Interviewer: The starting design is a nanobody against a terminase from Actinomycetes, or possibly one domain of it.

The target sequence: MNQRVPANLKAGGKKLWKAITDDFELGEHELSVLLEASRTVDALEALEKIVRSDGVTTVSPQGVKAHPALVEARQQRVTLAKLVASLRIPLEDEQEADRTPQKRSGVRALSAVR

The starting nanobody: EVQLVESGGGVVQPGGSLRLSCAASGFFLRLYAMYWYRQAAGIERELIASINILGDTNYVDSVKGRFTISRDNSENTMYLQMNSLRAEDTGLYYCAKDKYPGSFLLFPDASDIDVWGQGTLVTVSS

The two are predicted to dock like this:
Amino acid sequence: MNQRVPANLKAGGKKLWKAITDDFELGEHELSVLLEASRTVDALEALEKIVRSDGVTTVSPQGVKAHPALVEARQQRVTLAKLVASLRIPLEDEQEADRTPQKRSGVRALSAVR
Amino acid sequence: EVQLVESGGGVVQPGGSLRLSCAASGFFLRLYAMYWYRQAAGIERELIASINILGDTNYVDSVKGRFTISRDNSENTMYLQMNSLRAEDTGLYYCAKDKYPGSFLLFPDASDIDVWGQGTLVTVSS
């Protein structure tokens, strides 16, 4: 079932997976993208824990610098943004282009509105 | 073009209720962290409620238990249900959008926000 929660997601990734699959019908490519996004959420939550524990800065030989986990979290947010943004493009293609019938999914497609 | 339009403000007696709406256009509201701020006269805007892409929420202590943030994906609209209103709740209420899709922030700062609504006035008068 396309809406089954993948087994290896943590709490945050599971929430994202359920939130998106409850509101959208996704094809196979979009589910792969969503899985990547969900894993990115899990990574971000882990990085957030480190920053909450250590603070946003750290001391280096060069002085006070941004904490490495904060820097990585910023990069992962950009990655997450790209993954989430890409979910809209595949749905605009109606994805029933390749083969057999069954193509009325466009009604609740990847539109955030339904 | 990305826009946020608040509505639902008005005059209400203490103890009353209002529901504010924040209609979004130009983006899918469900895919962003969204925030409510309020601004009383002579005071800086303050964050009062947030909801992220995961559905997690946060509230400032002064409204916790009385205000509820929510959204309706079919209307592309965010709401703030305000119950047990008090005189100190008087002010302009703004909705705000996080700049990054997929953000799960609950405690943004100004650099995290790229779009604000125009504000809707709530007056709680005895």

How does it sit?

Designer: The structures and outcomes here are computed, not measured, and real binding may differ. Numbering is sequential along each chain rather than by an antibody scheme.

All three binder loops meet a largely helical surface. In CDR1, Phe28 and Leu31 lie against target Arg88 and Val84, and Arg30 pairs with target Asp23. In CDR2, Ile53 and Leu54 gather around target Leu16, while Asp56 pairs with target Lys15. CDR3 sets Pro101 on target Ala81 and Val84, and Phe104 on target Leu44 and Glu45.

Interviewer: Take binder Phe104, on target Leu44 and Glu45. Briefly, how does Phe104 to Trp change binding?

Designer: It is predicted to erode binding relative to the starting design, which is our reference until a mutant beats it. The nanobody no longer has a dependable placement on the target. Tryptophan keeps the aromatic character, but its double ring may be too bulky here.

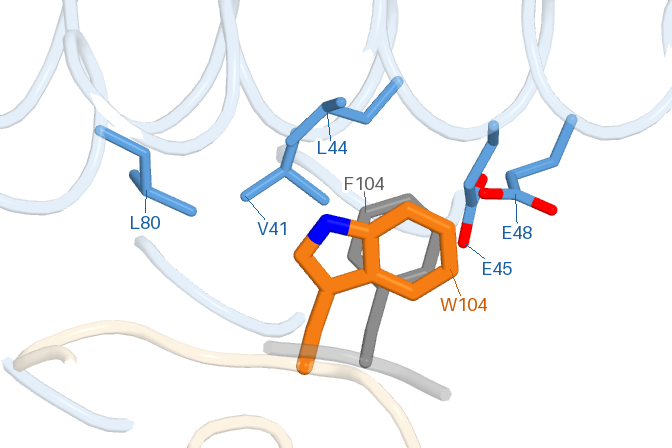
Binder Phe104 to Trp, with the old side chain in gray, the new one in orange, and target Val41, Leu44, Glu45 and Leu80 in blue. In every panel, a dashed line is a polar contact in that particular model; some don't hold up in repeat predictions, and the text doesn't count them.

Interviewer: Binder Arg30 forms a salt bridge with target Asp23. What's Arg30 to Phe likely to do to binding?

Designer: Likely diminish it, by the prediction, and the mutant's position is uncertain. Phenylalanine cannot make a salt bridge, and with these neighboring binder residues it apparently gains too little in return.

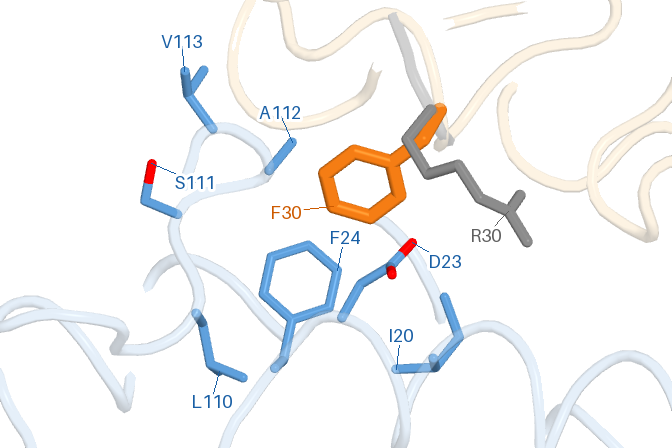
Binder Arg30 to Phe, overlaid on the reference pose near target Ile20, Asp23 and Phe24.

Interviewer: How's binding affected by Pro101 to Trp, where the binder rests on target Ala81 and Val84?

Designer: Negatively, in the model, with no clear bound arrangement. Proline is compact and restricts the backbone, so tryptophan could both crowd the target helix and loosen CDR3.

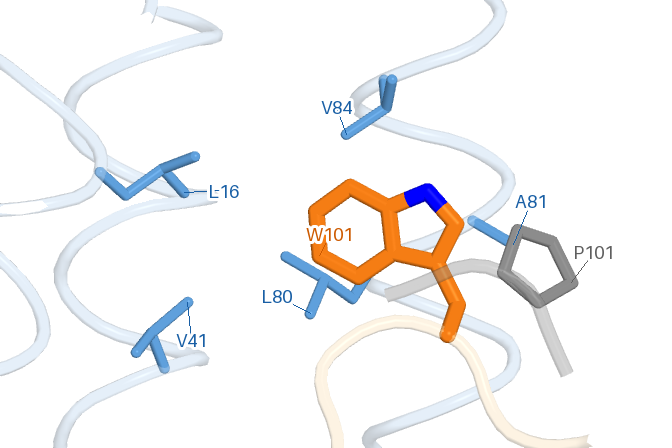
Binder Pro101 to Trp, with target Leu80, Ala81 and Val84.

Interviewer: Binder Phe28 lies against target Arg88. How does Phe28 to Val change binding?

Designer: It boosts predicted binding. Val28 contacts target Ile89, and a small branched hydrocarbon plausibly suits this nonpolar loop residue better than a ring does. Elsewhere, binder Phe104 picks up target Val41 as binder Leu54 lets it go, so the effect may not be purely local. This mutant becomes the reference.

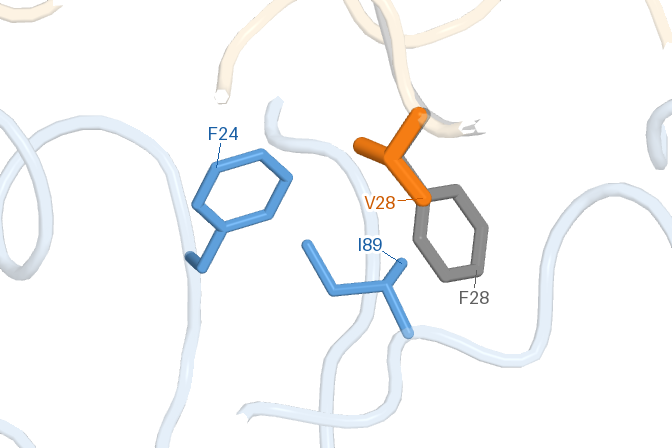
Binder Phe28 to Val, with the old binder overlaid on the new pose beside target Phe24 and Ile89.

Interviewer: Binder Gly26 only grazes target Glu92, and Val28 now touches target Ile89. What are Gly26 to Tyr and Val28 to Phe likely to do together?

Designer: Likely weaken binding, according to the model, which cannot place this mutant reliably. That agrees with the preference for valine at 28, but the tyrosine's share cannot be separated out. Val28 stays.

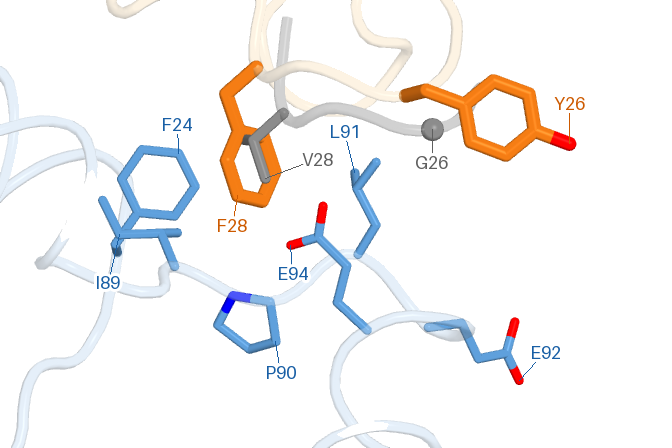
Binder Gly26 to Tyr and Val28 to Phe, with target Phe24, Ile89, Leu91 and Glu92.

Interviewer: How's binding affected by Gly102 to Leu? That binder glycine just brushes target Leu80 and Val84.

Designer: Very negatively, in the prediction, and no convincing complex emerges. Light contact need not mean spare room. Glycine may let CDR3 approach the helix closely, or take a backbone turn that leucine disfavors.

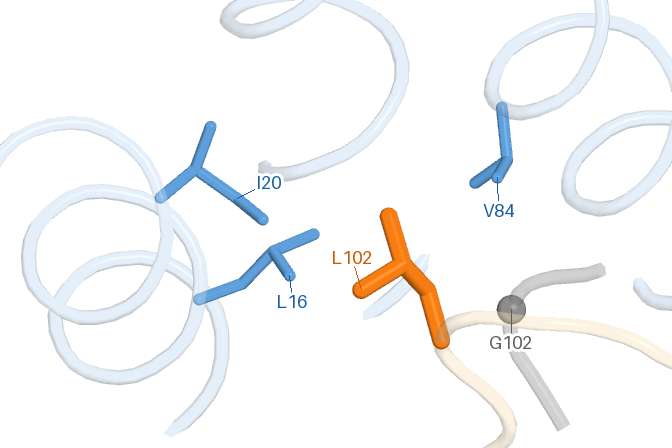
Binder Gly102 to Leu, with target Leu16, Ile20 and Val84.

Interviewer: In CDR2, Leu54 leans on target Lys15 and Leu16. How does Leu54 to Glu change binding?

Designer: It sharply erodes predicted binding and leaves the docking unresolved. Glutamate might look like a partner for the lysine, but leucine probably uses that residue's hydrocarbon stem along with target Leu16. Burying a charge there would be costly.

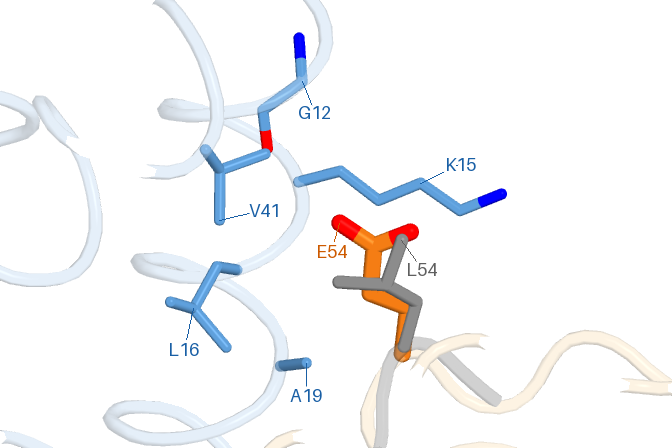
Binder Leu54 to Glu, overlaid on the reference pose near target Lys15, Leu16 and Val41.

Interviewer: In the reference, binder Pro101 touches target Ala81, Val84 and Ala85, while Gly102 skims target Leu80 and Val84. What are Pro101 to Lys and Gly102 to Phe likely to do?

Designer: They are expected to diminish binding greatly, and the model settles on no trustworthy arrangement. Neither mutation can be blamed alone, though the result fits the idea that this stretch of CDR3 lies too near the helix for large side chains.

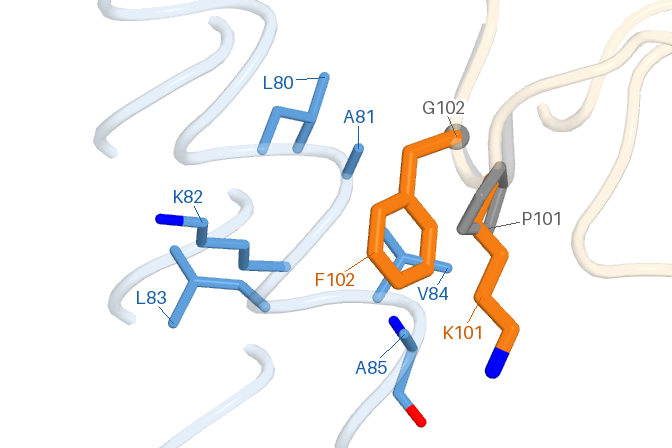
Binder Pro101 to Lys and Gly102 to Phe, overlaid on the reference pose near target Leu80, Ala81, Val84 and Ala85.

Interviewer: Binder Ile53 sits among target Leu16, Ile20 and Val84. How's binding affected by Ile53 to Val?

Designer: Very negatively, as computed, with the binder's placement in doubt. Valine is only one carbon smaller and is similarly branched. I infer that isoleucine's extra reach matters for filling the space between these helical residues.

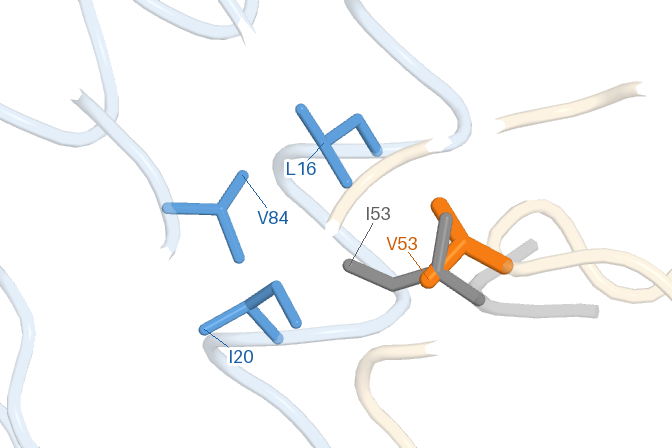
Binder Ile53 to Val, with target Leu16, Ile20 and Val84.

Interviewer: Binder Phe104 contacts target Val41 and Leu80 in the reference. How does Phe104 to Ile change binding?

Designer: It boosts modelled binding. Ile104 settles against target Leu44. Taken with the tryptophan result, this suggests that a compact aliphatic side chain fits this nonpolar patch better than a broad ring. The new reference carries Val28 and Ile104.

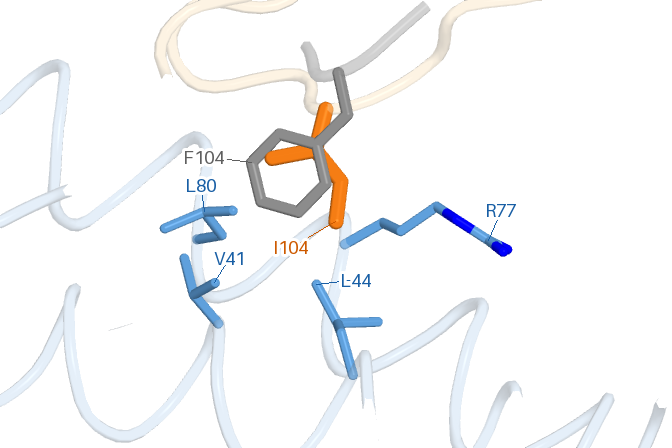
Binder Phe104 to Ile, with target Val41, Leu44, Arg77 and Leu80.

Interviewer: Binder Leu31 nestles against target Val84 and Ile89. What's Leu31 to Gln likely to do?

Designer: Likely reduce binding a great deal, the prediction says, and it offers no firm pose. Glutamine is of similar size, but its amide needs hydrogen bonds that those hydrocarbon side chains cannot supply. Polarity is the probable problem.

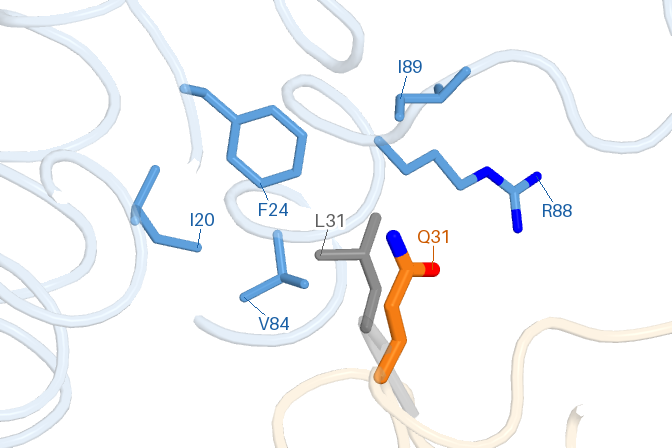
Binder Leu31 to Gln, with target Ile20, Phe24, Val84 and Ile89.

Interviewer: How's binding affected by Pro101 to Thr, again where the binder meets target Ala81 and Val84?

Designer: Negatively, in the model. Thr101 keeps both partners and adds target Ala85, while binder Tyr100 gains target Val78, so the contacts don't explain the decline. Perhaps proline's hold on the loop's shape matters as well as its size.

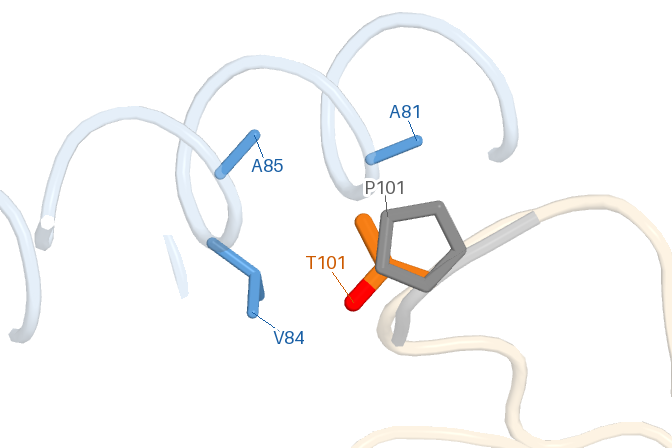
Binder Pro101 to Thr, with target Ala81, Val84 and Ala85.

Interviewer: Back at binder Leu31, on target Val84 and Ile89, how does Leu31 to Phe change binding?

Designer: It erodes predicted binding. The ring keeps target Val84 and reaches Ile20, Phe24 and Arg88, but gives up Ile89. Touching more residues does not ensure a better fit, and the ring may be awkwardly large for this spot. The reference keeps leucine.

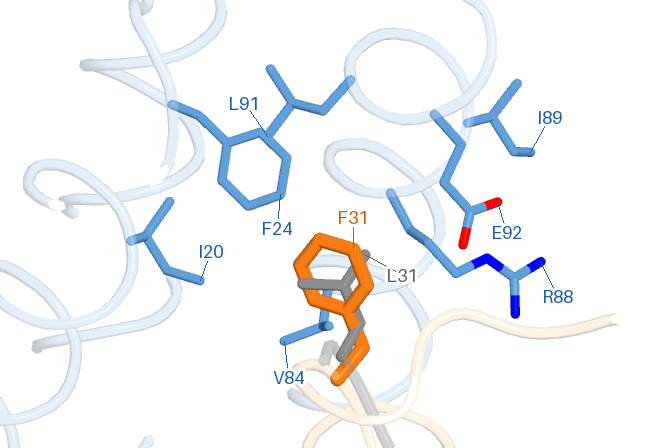
Binder Leu31 to Phe, with target Ile20, Phe24, Val84, Arg88 and Ile89.

Interviewer: Binder Arg30 pairs with target Asp23 and rests on Phe24, while binder Leu31 still meets target Val84 and Ile89. What are Arg30 to Phe and Leu31 to Ile likely to do together?

Designer: Likely enhance binding, by the prediction. Phe30 lies against target Ile20, Phe24 and Ile89, Ile31 keeps target Val84, and binder Tyr100 gains target Val78. Covering that nonpolar cluster may outweigh the lost salt bridge.

Arg30 to Phe alone fares worse in the starting design, so context seems to matter. Ile31 might make room for the ring, but positions 28 and 104 also differ now, and neither new mutation gets sole credit. Both enter the reference.

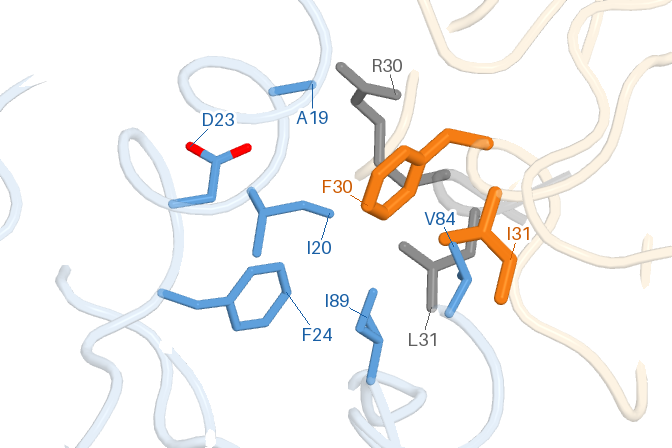
Binder Arg30 to Phe and Leu31 to Ile, with target Ile20, Asp23, Phe24, Val84 and Ile89.

Interviewer: Binder Pro101 still sits on target Ala81 and Val84. How's binding affected by Pro101 to Trp in this reference?

Designer: Very negatively, as modelled, and again without a reliable placement. Tryptophan loses in both backgrounds, which points to a local limit on bulk or loop shape that the other mutations do not relieve.

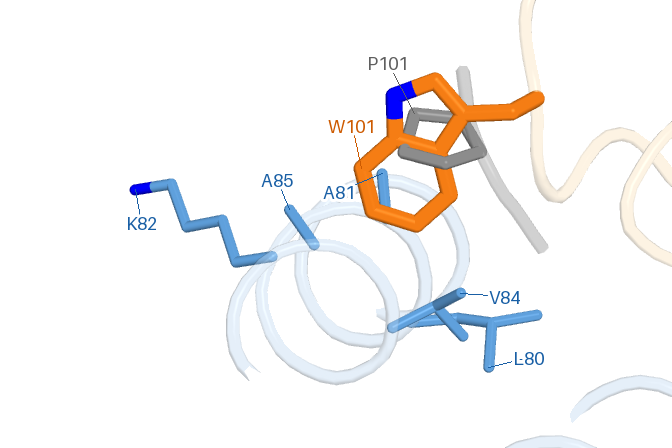
Binder Pro101 to Trp, with target Leu80, Ala81, Val84 and Ala85.

Interviewer: Binder Phe27 makes glancing contact with target Leu91, and Phe30 covers target Ile20, Phe24 and Ile89. How do Phe27 to Arg and Phe30 to Tyr change binding?

Designer: Together they are predicted to erode it. Arg27 lies along target Phe24, Pro90 and Leu91. Tyr30 hydrogen-bonds to target Asp23 and keeps Phe24 and Ile89, but not Ile20. Meanwhile binder Val28 loses target Ile89 and Leu91, and binder Ile31 loses target Val84. The new contacts seem to come at the expense of CDR1's nonpolar fit, though either mutation could be responsible.

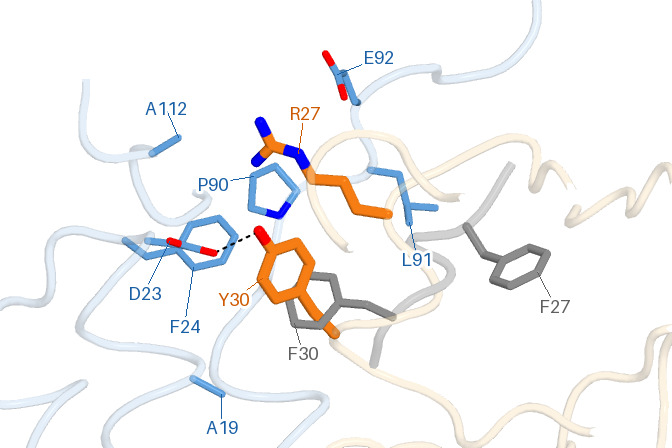
Binder Phe27 to Arg and Phe30 to Tyr, with target Asp23, Phe24, Pro90 and Leu91.

Interviewer: In the same reference, binder Phe27 grazes target Leu91, and Ile104 touches target Val41 and Leu44. What are Phe27 to Ser and Ile104 to Tyr likely to do?

Designer: Likely diminish binding, in the model, so neither is kept. Ser27 only brushes target Arg88, while Tyr104 meets target Leu44 and Leu80 and hydrogen-bonds to Glu48. The whole binder shifts. Its Ile31 gains target Arg88, its framework Asn73 hydrogen-bonds to target Asp23, and its Asp56 escapes the like charge of target Glu45. However, binder Val28 and Phe30 both lose target Ile89, which may outweigh those gains. The shift cannot be assigned to either mutation alone.

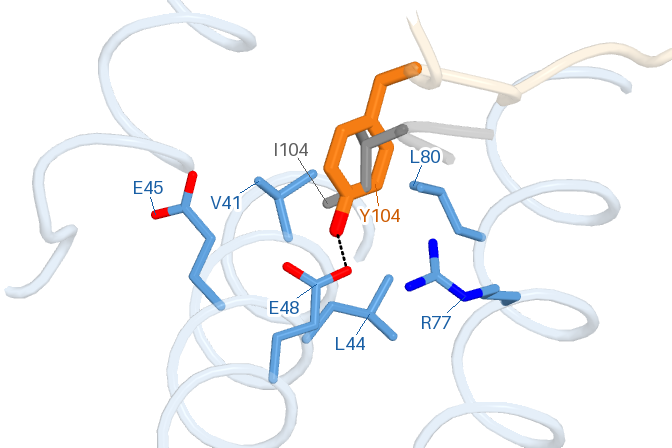
Binder Ile104 to Tyr, with target Val41, Leu44, Glu48 and Leu80.

Interviewer: Which design ranks highest overall?

Designer: The one carrying Phe28 to Val, Arg30 to Phe, Leu31 to Ile and Phe104 to Ile. Its predicted binding is far better than the starting design's, and its interface is modelled with confidence.

Its sequence: EVQLVESGGGVVQPGGSLRLSCAASGFVLFIYAMYWYRQAAGIERELIASINILGDTNYVDSVKGRFTISRDNSENTMYLQMNSLRAEDTGLYYCAKDKYPGSILLFPDASDIDVWGQGTLVTVSS

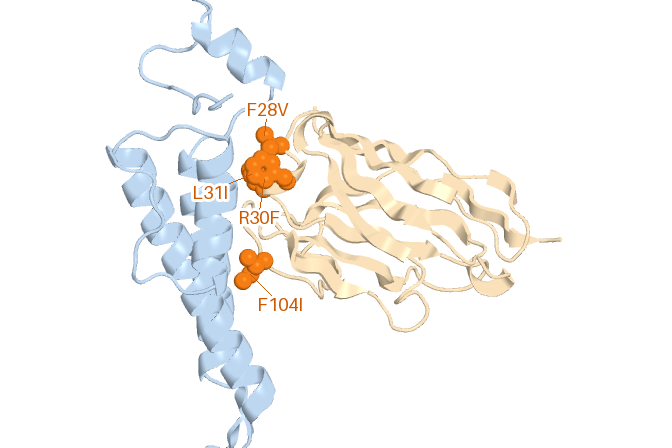
The whole final complex, with the target in pale blue, the binder in pale orange, and side chains that differ from the start as orange spheres.

Interviewer: So what does this target want from a binder?

Designer: The predictions favor closely fitted nonpolar side chains on all three loops. In CDR1, that means a small branched Val28 on target Ile89 and Leu91, plus Phe30 and Ile31 as a pair, with the ring on target Ile20, Phe24 and Ile89 and the isoleucine on Val84.

In CDR2, they favor the full length of Ile53 at target Leu16 and an uncharged Leu54 against target Lys15, Leu16 and Val41. Binder Asp56 forms a salt bridge with target Lys15 but also lies near Glu45, and no mutant tests its worth.

In CDR3, they favor compact Pro101 and Gly102 by the target helix bearing Ala81 and Val84, and aliphatic Ile104 on target Val41 and Leu44. Binder Tyr100, also never varied, adds contact with target Val78 and Ala81.

They disfavor bulk at binder positions 101 and 102, rings at 28, 31 and 104, polarity at 31, negative charge at 54 and shortening at 53. Added hydrogen bonds appear to be a poor trade when CDR1 loses its nonpolar contacts around target Ile89.